Q: An arginine on one of the target's strands faces an aspartate of a nanobody. The target is a carboxypeptidase regulator from Roseateles puraquae, possibly just one domain of it.

Target: MRTLTSRLLGSTLVALAAAAAGGAWADPLPPMHHQGSVQYLSGGIGKDEARAVQAAAPAWPAVLEFVAHDPQAKADEFLANVSVQVRDAHQHTVLATVSEGPFVLAKLAPGRYEVQATVEGRTLTRAITVPAQGSSREVFVWTGRSARPLA

Starting nanobody: QVQLVESGGGLVQAGGSLRLSCAVSGRTSSVLVAGWFRQAPGKEREFVATINLFSGSTLYADSVKGRFTISRDTAKNMVFLQMNSLKIEDTALYYCAVSDYYDNDRPPTADDYDYWGQGTQVTVSS

The predicted pose of the binder on its target:
Amino acid sequence: MRTLTSRLLGSTLVALAAAAAGGAWADPLPPMHHQGSVQYLSGGIGKDEARAVQAAAPAWPAVLEFVAHDPQAKADEFLANVSVQVRDAHQHTVLATVSEGPFVLAKLAPGRYEVQATVEGRTLTRAITVPAQGSSREVFVWTGRSARPLA
Amino acid sequence: QVQLVESGGGLVQAGGSLRLSCAVSGRTSSVLVAGWFRQAPGKEREFVATINLFSGSTLYADSVKGRFTISRDTAKNMVFLQMNSLKIEDTALYYCAVSDYYDNDRPPTADDYDYWGQGTQVTVSS
Repeated sequence: MRTLTSRLLGSTLVALAAAAAGGAWADPLPPMHHQGSVQYLSGGIGKDEARAVQAAAPAWPAVLEFVAHDPQAKADEFLANVSVQVRDAHQHTVLATVSEGPFVLAKLAPGRYEVQATVEGRTLTRAITVPAQGSSREVFVWTGRSARPLA
Repeated sequence: QVQLVESGGGLVQAGGSLRLSCAVSGRTSSVLVAGWFRQAPGKEREFVATINLFSGSTLYADSVKGRFTISRDTAKNMVFLQMNSLKIEDTALYYCAVSDYYDNDRPPTADDYDYWGQGTQVTVSS
């Protein structure tokens, strides 16, 4: 084998080569994790990683995004270190993690889920429906100064 | 699109009881919470009670705690408000509302809810 990197390009790391006819989206993705049977990734810190994650998102059944909105500045800021808990329709936790950037992409089975997201003591809860095919995207928005951490 | 239809309002004597119903239809798979709000003449719409449709967890305004009970029938997509020990101050137009989101760290407000019914009048007489 002339290229020693074929093994590194295979399997899970080869996400860098698979569908990448037009881009590097597969290569710069954050690392894949497992929790039970749920595969997920989290990231989007920095321009290149955020672009890669957003480009990958339509291929993921569940896409969670975390932002703070300051109405006085009329601006949104991406958040990280969001504590995320996903429960299925029977209230069983299927994913519990801390986000490594503003995004969590998860391969959840089709169905209804309750998602609780907490940043610095402030918890938002949303229902999501993961379709049998395609993607469900949900944005969690913490608004105002009360959504900011207490110093 | 979600549609809500309230029923069960009416005239009742102080100390009496009344049961409100809310039929929820349309794209109900995204609904997380249902709530009841009320609006007396000349006042802002105020929170009464809410129920998480996944967990069954409830929250009540202090003014109705112990007298009102919110409940659900998930199979029929129905939400109920049992109102006991009614007071003249409970006179209001009562609205059912739903949302796909809930802020766990503050009291619910009308702005948290995206879909509303037309309201059902409750009038408490002496």

How do they meet?

A: The nanobody's CDR3 runs along the target strand carrying that arginine, R126, while CDR1 and CDR2 sit near target R112 and E114. Numbering is sequential along each chain, not by an antibody scheme. All structures and binding effects here are predictions, not laboratory measurements. Each trial mutates the parent, the best nanobody so far.

Q: The first trial is F54V, in CDR2, where phenylalanine rests on target R112, Y113, E114 and A127. What happens?

A: The modelled interaction gets much weaker, with no reliable binding pose. Valine is probably too small to cover that patch.

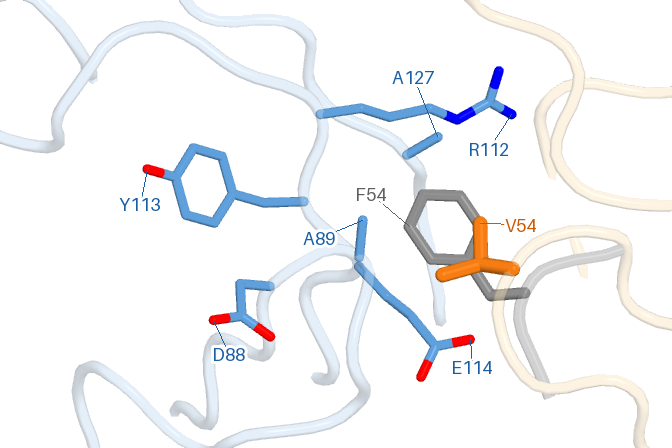
F54V near target R112, Y113, E114 and A127, with the old side chain gray, the new one orange and target residues blue. Each close-up shows one of several predicted models, with close polar atoms joined by dashes; some don't hold up in repeat predictions, and the text doesn't count them.

Q: And S29L, in CDR1? The serine's backbone hydrogen-bonds to target R112 and T129.

A: It comes out ahead in the prediction and becomes the parent. Leucine makes no consistent target contact, but binder F54 now also reaches target A89, so the benefit may be indirect, through loop positioning.

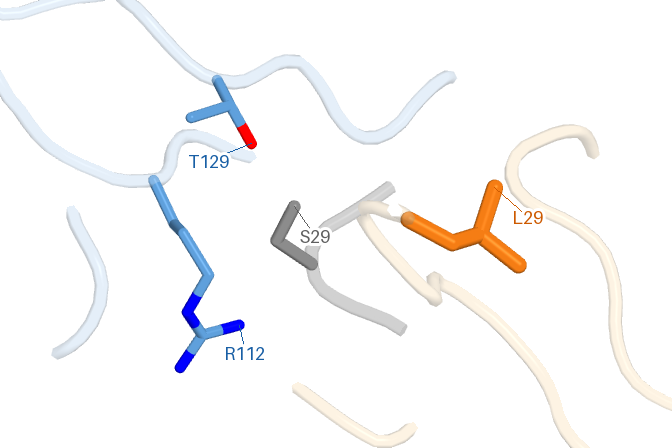
S29L with target R112 and T129.

Q: What about F54H with D105Y? F54 covers its patch, while D105, in CDR3, lies against target R122 and hydrogen-bonds to the backbone of target T123.

A: The pair is far inferior by the score, and its placement is uncertain. A more polar ring at 54 or a bulky one at 105 could be responsible.

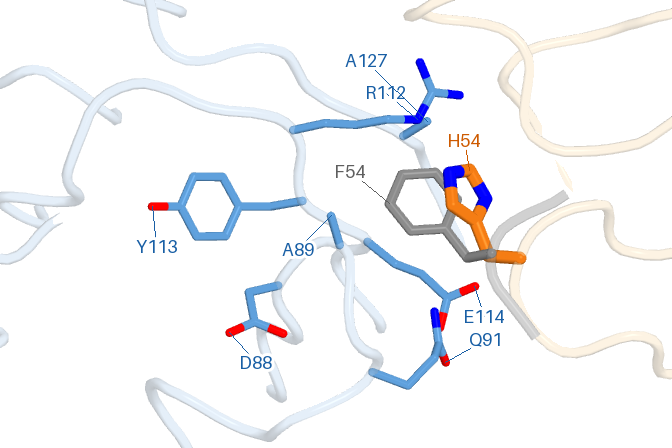
F54H near target A89, R112, Y113, E114 and A127.

Q: Next come S55K and N104R. S55 grazes target Q91; N104 packs and pairs backbones with target T123 and hydrogen-bonds to target T125.

A: They fall far behind in the prediction, without a dependable pose. Arginine may be too long to replace asparagine's close bonding, though the lysine could also contribute.

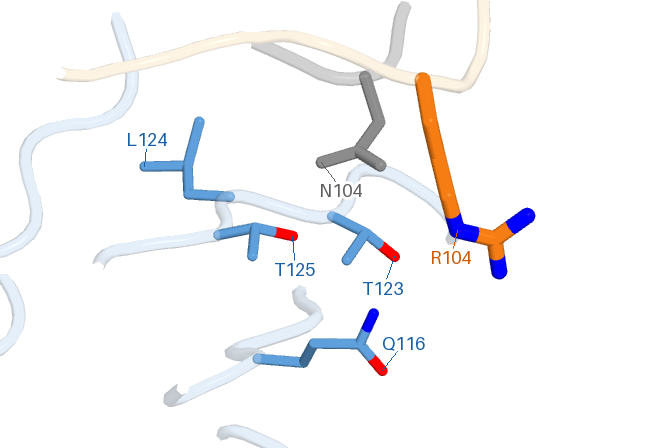
N104R with target Q116, T123, L124 and T125.

Q: How do S30E and V31R fare in CDR1? S30 touches target A127 and hydrogen-bonds to target T129, while V31 only brushes A127.

A: The modelled interaction weakens. E30 packs against target R112 and makes a backbone hydrogen bond to it, while R31 hardly engages. Binder D100 loses its salt bridge to target R126, suggesting a disturbance that spreads to CDR3.

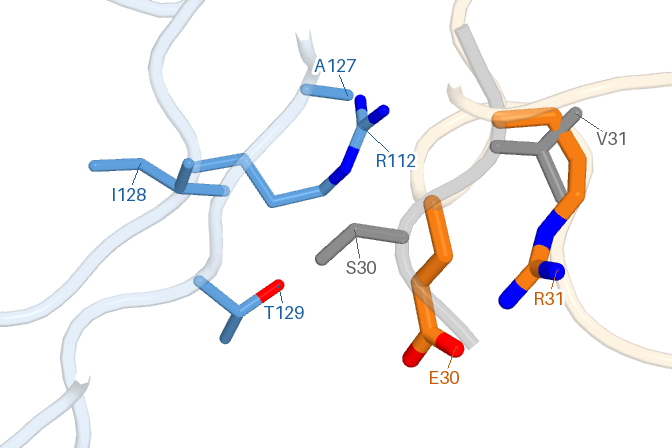
S30E and V31R with target R112, A127 and T129.

Q: Suppose F54E is combined with Y101G, replacing the ring on the CDR2 patch and the one lying on target L124 and R126?

A: By the score, this is greatly inferior, and no trustworthy pose emerges. Losing both rings presumably strips away packing, and glutamate may repel target E114; the effects cannot be separated.

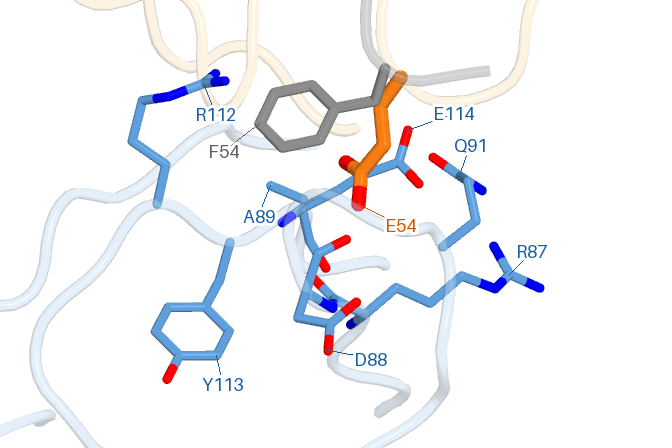
F54E laid onto the parent's pose, near target A89, R112, Y113 and E114.

Q: Y102 pairs its backbone with target T125. What does Y102E do?

A: It comes out behind in the prediction. The backbone bond survives, but binder Y101 loses contact with target L124. Another negative charge in this aspartate-rich loop may shift its shape.

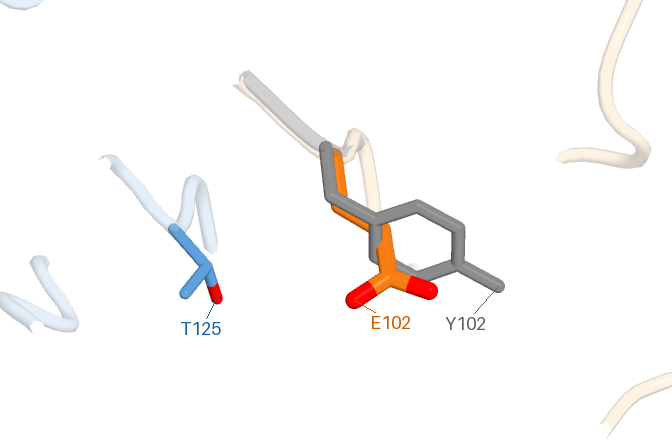
Y102E with target T125.

Q: And D100M? The aspartate forms the salt bridge to target R126 and pairs backbones with target A127, but also sits near the like charge of target E138.

A: The modelled interaction weakens sharply, leaving no credible pose. The salt bridge apparently matters more than any relief from repulsion.

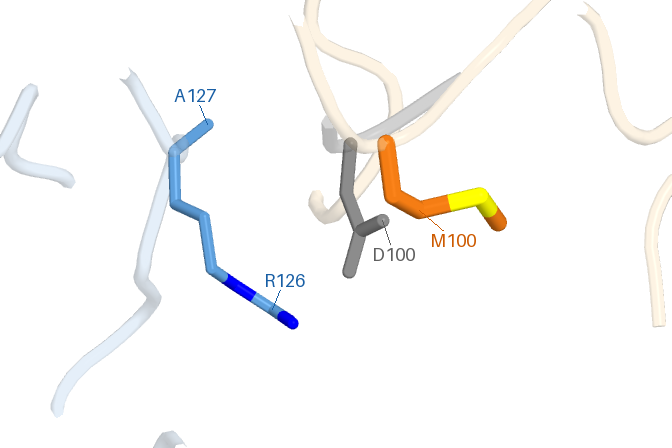
D100M with target R126 and A127.

Q: What of Y101F with Y102S? Y101 rests on target L124 and R126, and Y102 bonds through its backbone to target T125.

A: This pair is superior by the score and is carried forward as the parent. F101 keeps the packing and S102 the backbone bond, so neither tyrosine hydroxyl seems needed. The unchanged contacts do not explain the gain, and neither mutation can be credited alone.

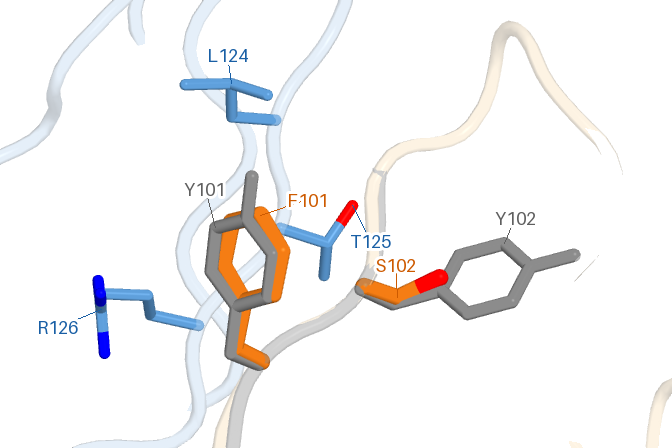
Y101F and Y102S with target L124, T125 and R126.

Q: Now S30H with F54Y. S30 touches target A127 and hydrogen-bonds to both the side chain and backbone of target T129; F54 spans its usual patch.

A: The prediction puts them far behind. H30 still bonds to T129 and packs against it, but loses its backbone and A127. Y54 retains only target E114 and A127. Either enlargement could spoil a close fit.

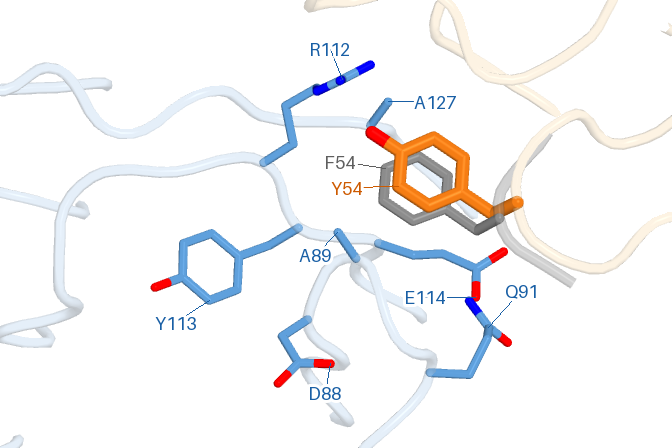
F54Y near target A89, R112, Y113, E114 and A127.

Q: What does S30W do alone, replacing that serine beside target A127 and T129?

A: The modelled interaction becomes much weaker. Tryptophan packs on and bonds to T129, yet gives up the same contacts as histidine. Binder F54 gains a backbone hydrogen bond to target Q91, hinting that the bulk displaces the nanobody.

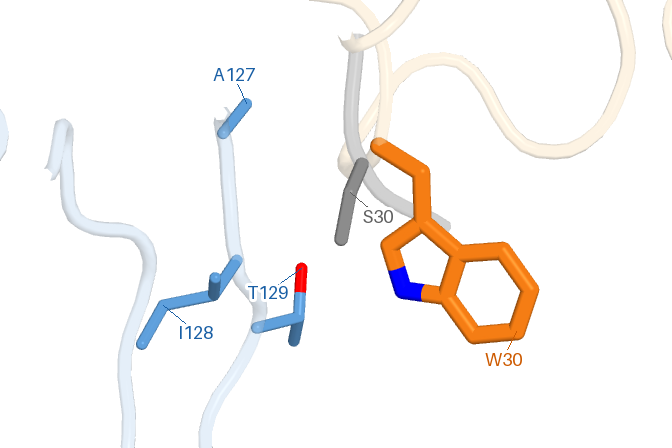
S30W with target A127, I128 and T129.

Q: In this parent, D103 of CDR3 leans on target L124. How does D103L fare?

A: It is inferior by the score. Leucine contacts target A147 instead, binder F101 reaches target R148 and P149, and binder N104 bonds to the backbone of target G121. Meanwhile binder S30 loses a bond to target T129, and binder F54 leaves target A127. The new contacts seem to cost the original fit.

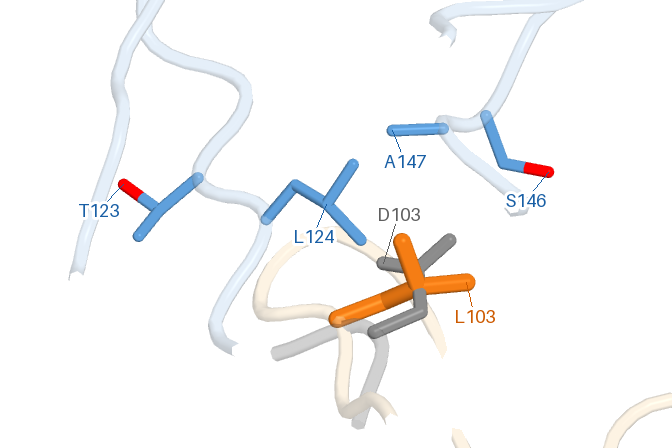
D103L with target T123, L124, S146 and A147.

Q: And S55L with D100F? S55 skims target Q91, and D100 pairs with target R126.

A: They come out far behind in the prediction, with no convincing pose. As with methionine, losing the salt bridge is the likely cause, although L55's share is unknown.

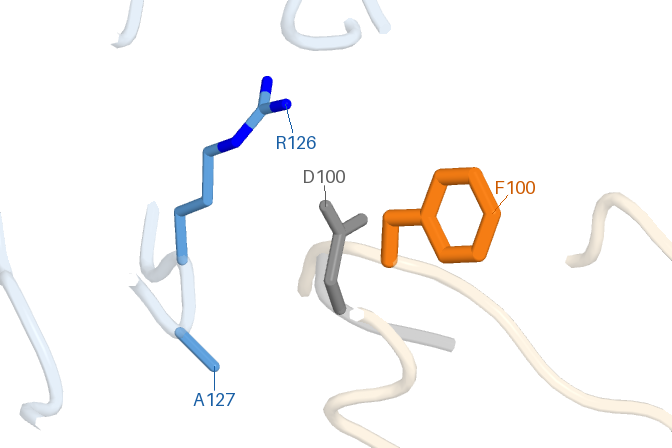
D100F with target R126 and A127.

Q: What about D103W, putting a large ring where aspartate meets target L124?

A: The modelled interaction is much weaker. Tryptophan touches target T123, L124 and W142, but binder L29 and S30 lose hydrogen bonds to target T129, and binder L32 leaves target E114. Like leucine, it may pull the nanobody out of position.

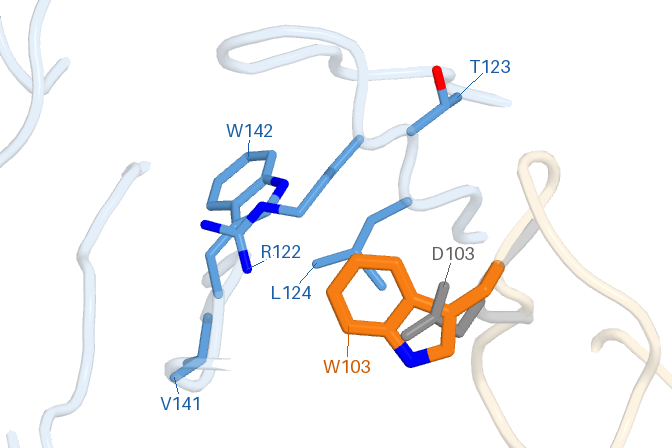
D103W with target T123, L124 and W142.

Q: L32, in CDR1, nestles against target E114, T125, R126 and A127. What follows from L32H?

A: The score ranks it far inferior, and the pose becomes unreliable. A flat, polar ring probably fits poorly where leucine packs against the strand.

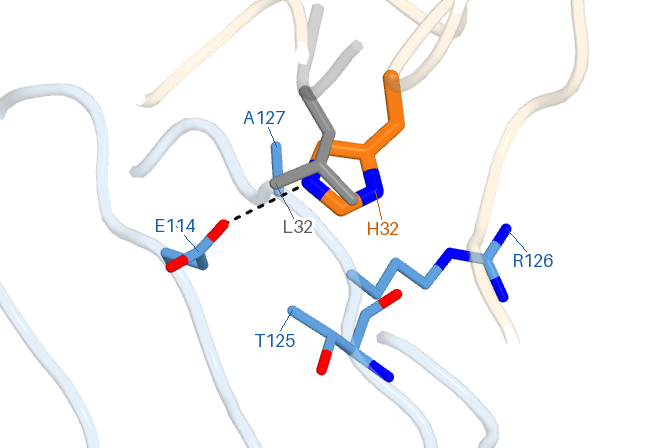
L32H with target E114, T125, R126 and A127.

Q: F54I keeps a hydrophobic side chain where the ring covers target A89, R112, Y113, E114 and A127. The result?

A: It lands far behind in the prediction. Isoleucine only grazes most of that patch and target Q91. Taken with valine, this suggests that the ring's breadth matters beyond hydrophobicity.

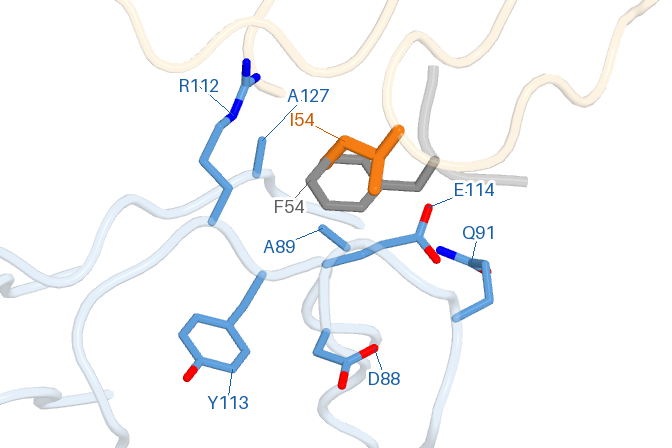
F54I near target A89, Q91, R112, Y113, E114 and A127.

Q: And L32D, replacing the leucine against target E114 and T125 through A127?

A: The modelled interaction gets far weaker, with no well-defined pose. Despite nearby R126, aspartate probably loses packing and places an unwelcome charge beside E114.

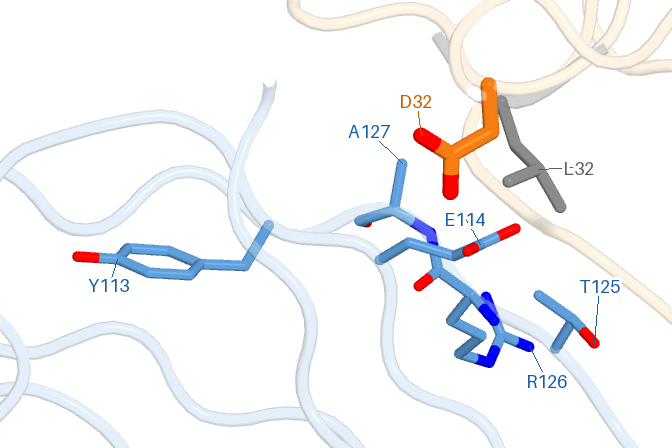
L32D laid onto the parent's pose, near target E114, T125, R126 and A127.

Q: Which design is best overall?

A: The one carrying S29L, Y101F and Y102S. It is far superior to the start by the score, and its predicted interface is confident.

Its sequence: QVQLVESGGGLVQAGGSLRLSCAVSGRTLSVLVAGWFRQAPGKEREFVATINLFSGSTLYADSVKGRFTISRDTAKNMVFLQMNSLKIEDTALYYCAVSDFSDNDRPPTADDYDYWGQGTQVTVSS

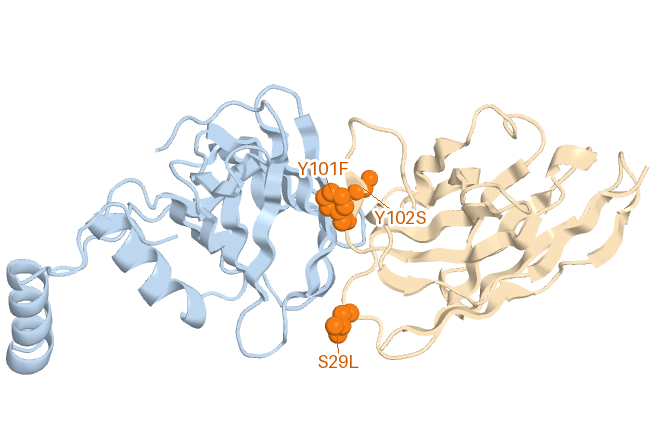
The final complex, target pale blue and binder pale orange, with side chains that differ from the start as orange spheres.

Q: What does this target want from a binder?

A: The predictions favor a CDR3 that pairs backbones with target T123, T125 and A127 through binder N104, S102 and D100. They favor aspartate at binder 100 for target R126, and retain a ring at 101 over target L124 and R126. Binder 32 suits leucine against the strand, 54 suits phenylalanine across target R112 to E114, and 30 suits a small serine bonding to target T129. Leucine is preferred to serine at 29, perhaps indirectly. Binder N52, bonded to target E114, is untested, and N104 and D105 change only alongside other mutations.

The predictions disfavor branched aliphatic residues at binder 54, polar ones at 32, bulk at 30, uncharged replacements at 100, glutamate at 102, and large hydrophobic residues at 103, whose new contacts come with losses elsewhere.